Client: My target is bacterial V-type ATP synthase subunit F: MPKIAIIADKQTCLPFSGIGIDAVICQTSGETGRVLRKLSEEGYEVIFVSESLAANCLEVIEEISEQKTSLTITIVPDFSREFSRVAEQRLRNLIKKAVGMELPE

The starting nanobody is: QVQLQESGGGLVQAGGSLRLSCTTSGFTSSLFPMSWFRQAPGEEREFVGEISDDGDSTRYADSVKGRFTISRDNAKNTFYLQMNSLKTEDTAVYYCARSLTPFGPPEGGEYYDPWGQGTQVTVSS

Predicted starting complex, target first:
């Protein structure tokens, strides 16, 4: 399984925390930028960042993407809490497309 | 597979010392704070202490402050709990746990995943 991380809120991260994805809960873009800089040194292939967390750290995302051409940082939509099961499936599909493999249940 | 494994538990006399280890696998340990908890029979799990993702800050429950020290070696994917001046009240199963929230204390136990299986520490008088 490729080295994958997700940076998002609690509800988005929890389904992924035990299945071989590094799920890091952040509440602000400042926290997200710090995590992204640490991840950039750790050999990840793909990092998913929720849109609201990415919004105020785009410069960090761009800097890392320029320096680490083997790493892809993908911004994903914020998912609705009202339909967390649907949001989880949509995120699983985005990850599957990005890495070309199914995720464990 | 994301896993934590504690070791180093055992029987020790009051006033003695013991060092617990927690070895991690299946995740990048330097991304996450790590915590120690303990549970005595018939009691709820009690926070013992936590070390930040980079190892630069620690915090401890009042009951162990000054006697217990948490450290980490991110290159070895290992965390330690040094327990000095042990008391019979420290008798418990000790667990390590990964915090999913690298910034600030988590609001509840659901913010920790995974948990280790625990190691028994018994302090005799």
């Amino acid at each position: 399984m490729p080295k994958i991380a997700i940076i998002a809120d609690k509800q988005t991260c929890l389904p992924f925390s035990g299945i071989g994805i590094d799920a890091v809960i952040c509440q602000t873009s400042g926290e997200t930028g710090r995590v992204l800089r640490k991840l950039s040194e750790e050999g990840y292939e793909v990092i998913f960042v929720s849109e609201s967390l990415a919004a105020n750290c785009l410069e960090v995302i761009e800097e890392i993407s320029e320096q680490k051409t083997s790493l892809t940082i993908t911004i994903v939509p914020d998912f609705s809490r009202e339909f967390s099961r649907v949001a989880e499936q949509r995120l699983r599909n985005l990850i599957k497309k990005a890495v070309g493999m199914e995720l464990p249940e | 597979q994301v896993q934590l494994q504690e070791s180093g538990g055992g029987l020790v006399q009051a006033g003695g010392s013991l060092r617990l280890s927690c070895t991690t696998s299946g995740f990048t340990s330097s991304l996450f704070p790590m915590s120690w908890f303990r549970q005595a029979p018939g009691e709820e799990r009690e926070f013992v202490g936590e070390i930040s993702d980079d190892g630069d800050s620690t915090r401890y429950a009042d009951s162990v402050k000054g006697r217990f020290t948490i450290s980490r070696d991110n290159a070895k994917n290992t965390f330690y709990l040094q327990m000095n001046s042990l008391k019979t009240e420290d008798t418990a199963v000790y667990y390590c746990a990964r915090s999913l929230t690298p910034f600030g204390p988590p609001e509840g136990g659901e913010y920790y995943d995974p948990w280790g299986q625990g190691t028994q520490v018994t302090v005799s008088s």

How does it sit?

Consultant: All structures and outcomes here are computed, with no experimental confirmation. Numbering is sequential along each chain, not an antibody scheme.

In CDR3, L100 pairs backbones with the target strand at I25, F103 rests on the target helix at E31, R34 and V35, and E110 and Y111 meet target K10. In CDR1, T28, L31 and F32 gather around target D22. CDR2 adds salt bridges to target R34 and K38.

Client: Would T101->R make the complex more or less stable?

Consultant: More stable, by prediction. Threonine touches target I25; arginine keeps that contact and reaches target Q27 with a hydrogen bond, though that bond may not explain the gain. This mutant becomes the working design.

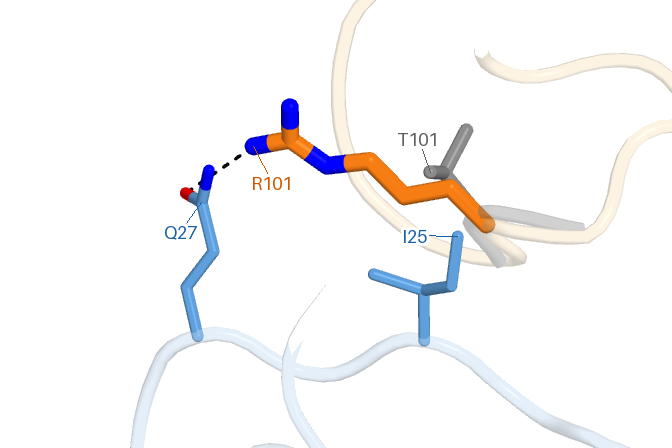
T101->R beside target I25 and Q27, with the old side chain gray, the new one orange and target residues blue. Dashes in these pictures mark polar contacts in a single prediction; the description keeps to bonds found in a majority of the models.

Client: I'm considering ordering F103->N. Does it bind better or worse?

Consultant: Worse; predicted binding drops. The ring covers target E31, R34 and V35, whereas the smaller, polar asparagine only grazes the first two. F103 stays.

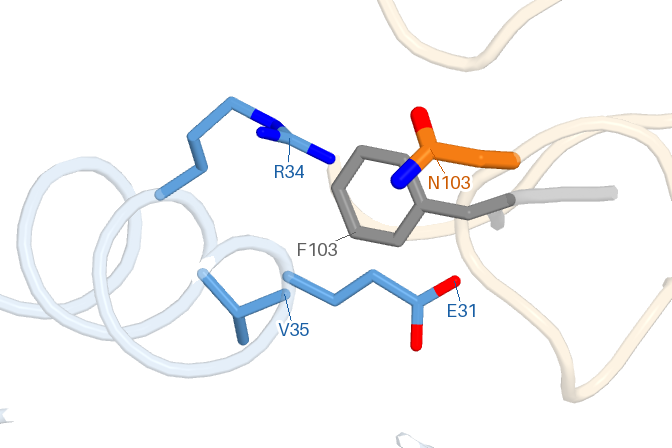
F103->N beside target E31, R34 and V35.

Client: How would R101->S fare against the working design?

Consultant: Likely on par. Serine loses target Q27 and hardly reaches I25, so the hydrogen bond looks dispensable. New contacts elsewhere, including binder G109 with target K10, may compensate. R101 stays.

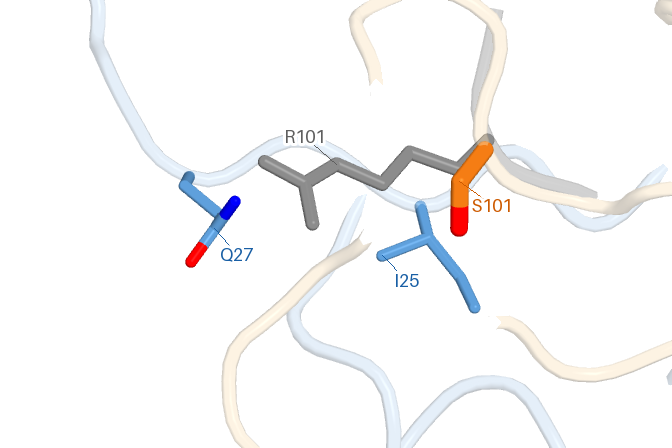
R101->S beside target I25 and Q27.

Client: With L31->E/Y111->E, is the complex more or less stable?

Consultant: Far less stable in the prediction. L31 lies against target D22, K38 and L39, and Y111 against target K10 and I25. Charges may suit those packed sites poorly, but the mutant has no reliable pose, and neither swap can be singled out.

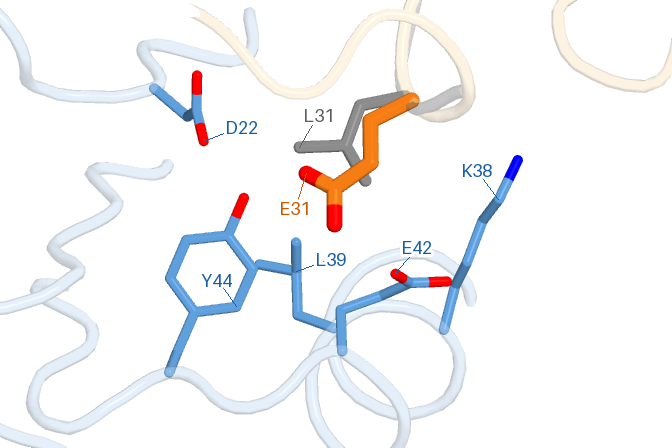
L31->E laid onto the earlier pose, with target D22, K38, L39, E42 and Y44.

Client: Would S30->F/Y111->L bind better or worse?

Consultant: Far worse, as modelled. S30's backbone bonds to target K38, and Y111 leans on target K10 and I25. The mutant cannot be placed with confidence, so contacts don't reveal the cause.

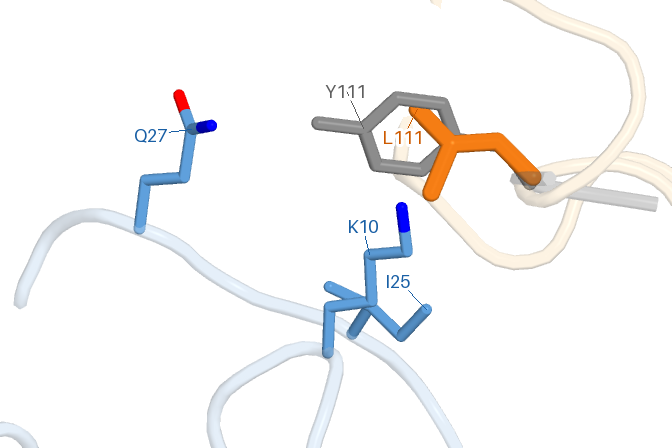
Y111->L beside target K10, I25 and Q27.

Client: Were the binder to carry R101->W, how would it fare?

Consultant: Likely better. Tryptophan still touches target I25 and Q27, and its hydrogen bond goes to target E31 instead of Q27. A broad, rigid ring with an NH donor plausibly suits this partly polar patch. The working design takes W101.

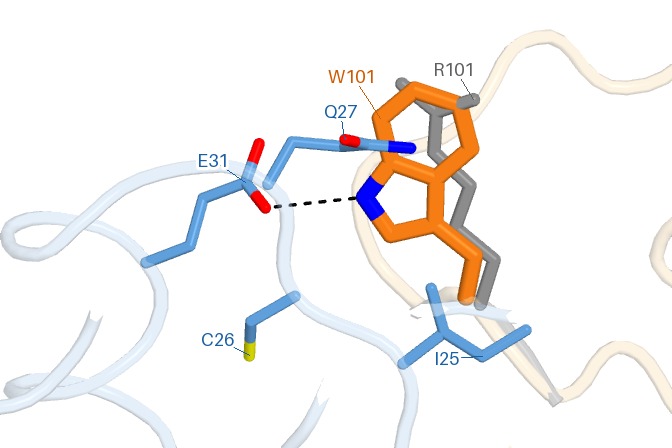
R101->W beside target I25, C26, Q27 and E31.

Client: What would R98->Y do to stability?

Consultant: The complex is predicted to be far less stable. Arginine hydrogen-bonds to the backbone of target S17. Tyrosine may be unable to reproduce that geometry, though there is no trustworthy pose to check.

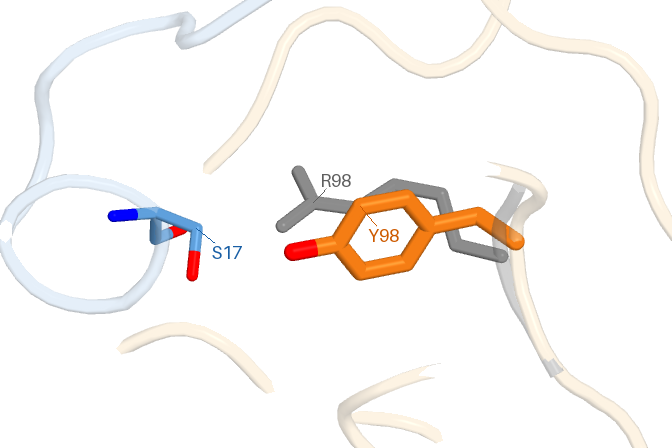
R98->Y laid onto the earlier pose, with target S17.

Client: If I order S30->D/F32->Y, should I expect better or worse binding?

Consultant: Expect far worse. S30's backbone bonds to target K38, and F32 covers target A23 and V24. The mutant's placement is uncertain. An acid near target E42 or a hydroxyl against that nonpolar patch could each be responsible.

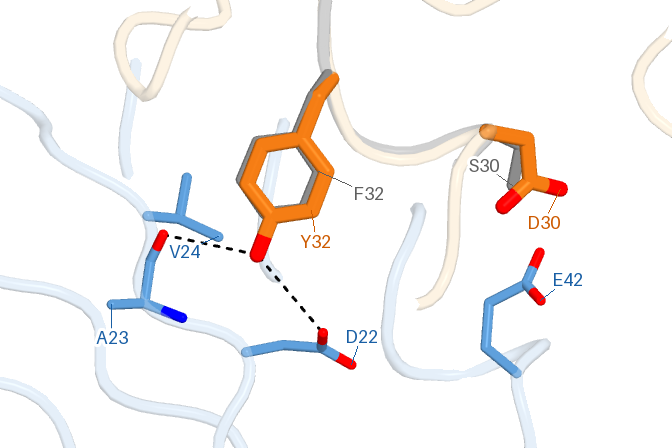
S30->D/F32->Y beside target D22, A23, V24 and E42.

Client: How would T28->H compare?

Consultant: Likely worse. Threonine's hydroxyl bonds to target D22 and Y44. Histidine keeps the backbone bond to D22 and touches target K3, but loses both hydroxyl bonds, which probably explains the drop.

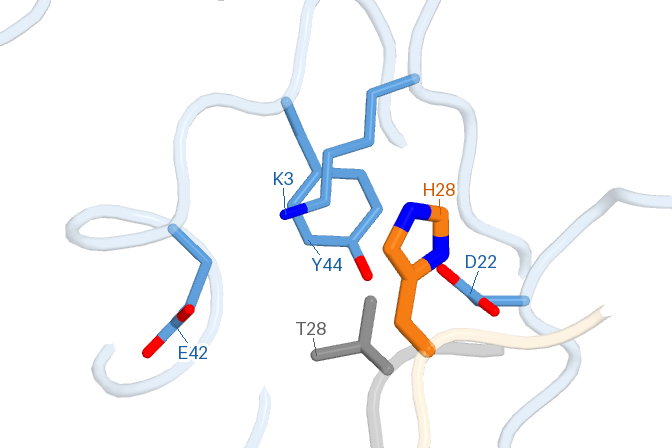
T28->H beside target K3, D22, E42 and Y44.

Client: Would L31->W/F32->R leave the complex more or less stable?

Consultant: Far less stable, by prediction. Tryptophan trades target D22 for V35, while arginine only skims target A23 and V24, which phenylalanine covers. The binder shifts, and its T28 loses the bonds to target D22. A new salt bridge from binder R98 to that aspartate apparently cannot compensate. Either swap could be responsible.

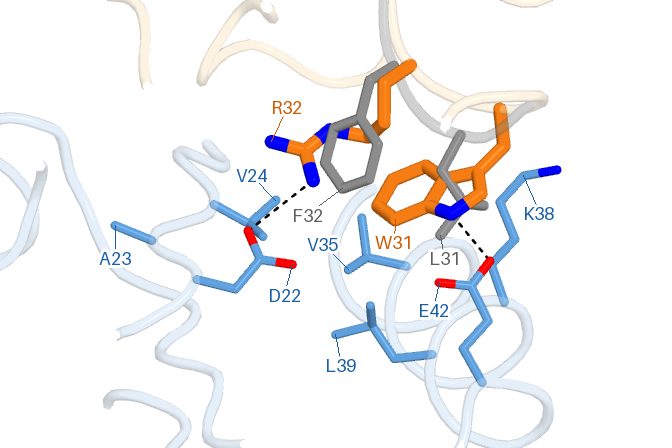
L31->W/F32->R with the old binder laid onto the new pose, near target D22, A23, V24, V35, K38 and L39.

Client: Does T28->D bind better or worse?

Consultant: Predicted binding is far worse, with no dependable pose. The swap replaces a hydroxyl bonded to target D22 and Y44 with a negative charge, so repulsion from D22 is a reasonable inference.

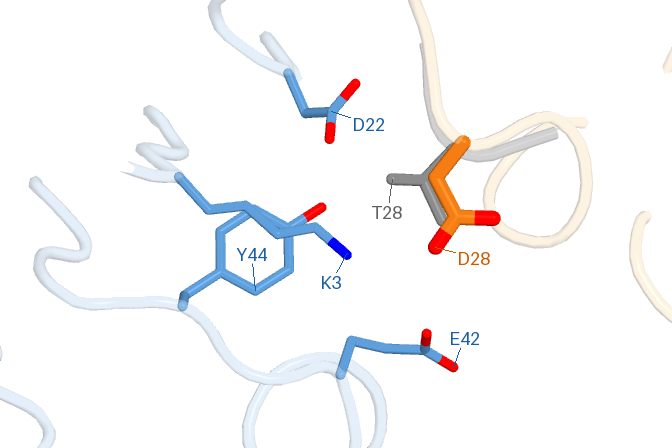
T28->D laid onto the earlier pose, with target K3, D22, E42 and Y44.

Client: How would a binder with G26->A fare?

Consultant: Likely far worse. This CDR1 glycine only brushes target G20, and the mutant has no settled pose, so contacts don't explain it. The loop may need a backbone shape that glycine adopts more easily.

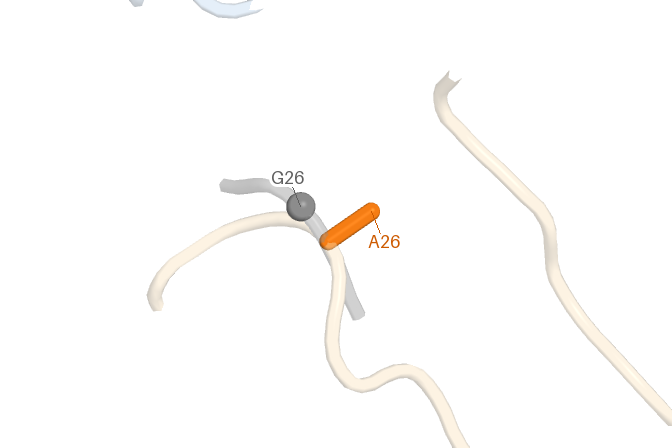
G26->A laid onto the earlier pose, with no target residue close enough to draw.

Client: Is the complex more or less stable with Y111->L alone?

Consultant: Less stable, as modelled. Tyrosine touches target K10 and I25; leucine keeps only K10. Binder L100 also loses its backbone bond to target I25, and binder F32 loses target A23 and V24, suggesting that the ring helps seat the binder along the strand.

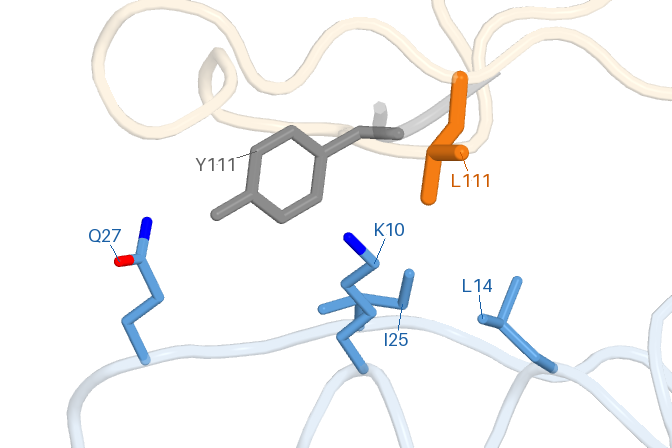
Y111->L beside target K10, L14, I25 and Q27.

Client: I'm weighing an order of S29->F/L31->I. Better or worse?

Consultant: Better; predicted binding improves. Isoleucine keeps leucine's contacts with target D22, K38 and L39 and adds E42. Binder S30 now bonds to target E42, while it and binder D53 lose their bonds to target K38. Position 29 has no consistent target contact either way, but could shape the loop, so neither swap gets sole credit. Both enter the working design.

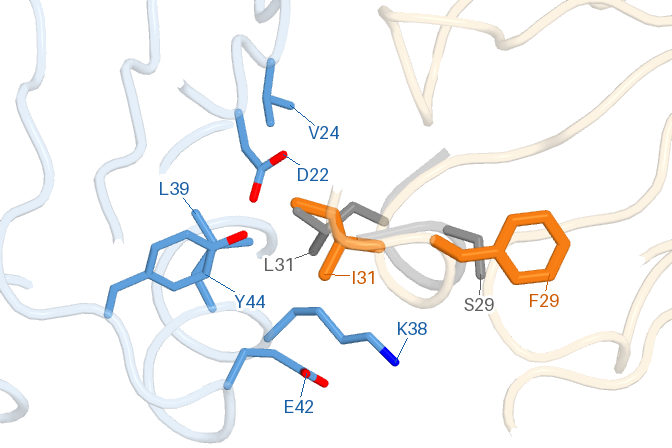
S29->F/L31->I with target D22, V24, K38, L39, E42 and Y44.

Client: How would P102->L fare against that design?

Consultant: Likely worse. Leucine keeps proline's contact with target V24 and adds V35 and K38, but binder T28 and S30 lose their bonds to target Y44 and E42, respectively. Proline's rigidity may matter more than extra packing.

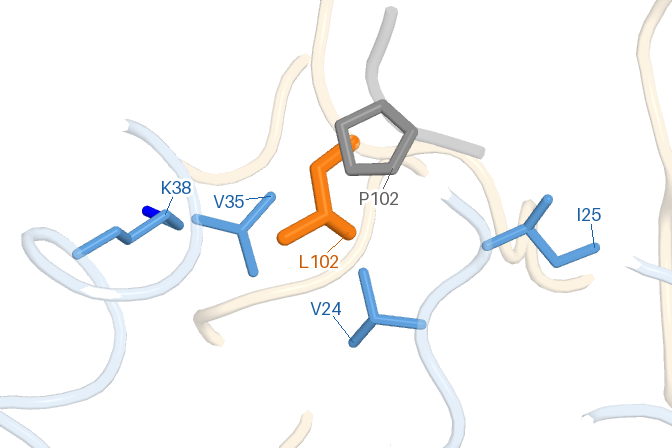
P102->L beside target V24, I25, V35 and K38.

Client: Would I31->L/W101->Y raise or lower stability?

Consultant: Lower it, by prediction. Tyrosine keeps tryptophan's partners, including the bond to target E31, while binder positions 30 and 31 both lose target E42. That hints at position 31, but the swaps aren't separated.

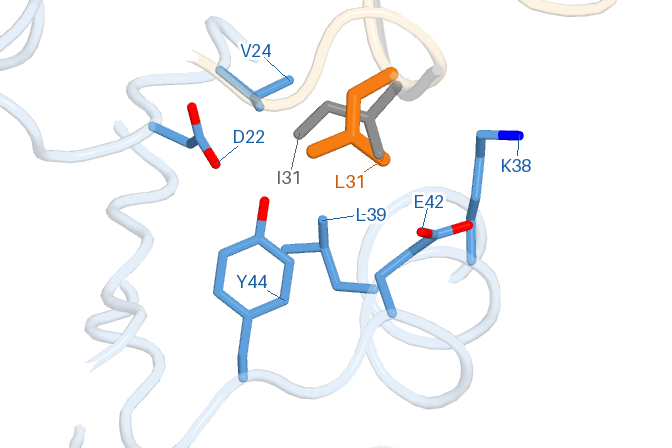
I31->L beside target D22, V24, K38, L39, E42 and Y44.

Client: Would L100->Y bind better or worse?

Consultant: Far worse, as computed. Tyrosine retains leucine's contacts with target S17 and I25, adding target A23 and a hydrogen bond to S17. However, binder R98 loses its bond to target S17, and binder W101 its bond to target E31. The larger ring probably crowds its neighbors.

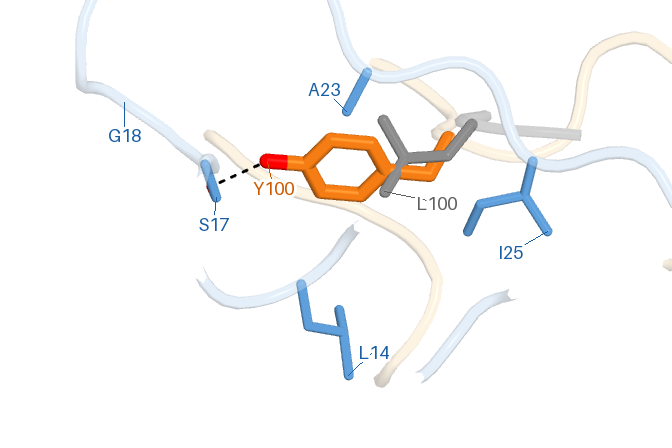
L100->Y beside target L14, S17, G18, A23 and I25.

Client: Which design ranks best overall?

Consultant: The one carrying S29->F/L31->I/T101->W, predicted to bind far better than the start, with a confidently modelled interface.

Its sequence is: QVQLQESGGGLVQAGGSLRLSCTTSGFTFSIFPMSWFRQAPGEEREFVGEISDDGDSTRYADSVKGRFTISRDNAKNTFYLQMNSLKTEDTAVYYCARSLWPFGPPEGGEYYDPWGQGTQVTVSS

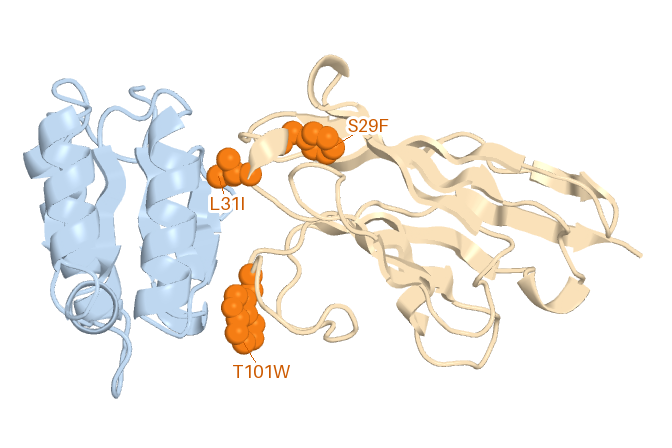
The whole final complex, with the target pale blue, the binder pale orange and side chains that differ from the start as orange spheres.

Client: So what does this target want from a binder?

Consultant: The predictions favor covering the target strand from D22 to I25 and the neighboring helix with well-fitted nonpolar side chains, edged by hydrogen bonds.

In CDR1, that means threonine's small hydroxyl at 28 for target D22 and Y44, isoleucine at 31 against the helix, in company with F29, and phenylalanine at 32 over target A23 and V24.

In CDR3, they favor arginine at 98 for the backbone of target S17, leucine at 100 on target I25, and tryptophan at 101 reaching target E31. Proline suits 102, phenylalanine at 103 covers the helix, and tyrosine at 111 rests on target K10.

They disfavor replacing binder G26, placing an acid at 28, enlarging 100 or 102, and giving up the rings at 103 or 111. Charges at 30, 31 or 32 also look risky, though that evidence comes only from paired swaps. Extra contacts at one position appear to be a poor trade when they cost neighboring residues their fit.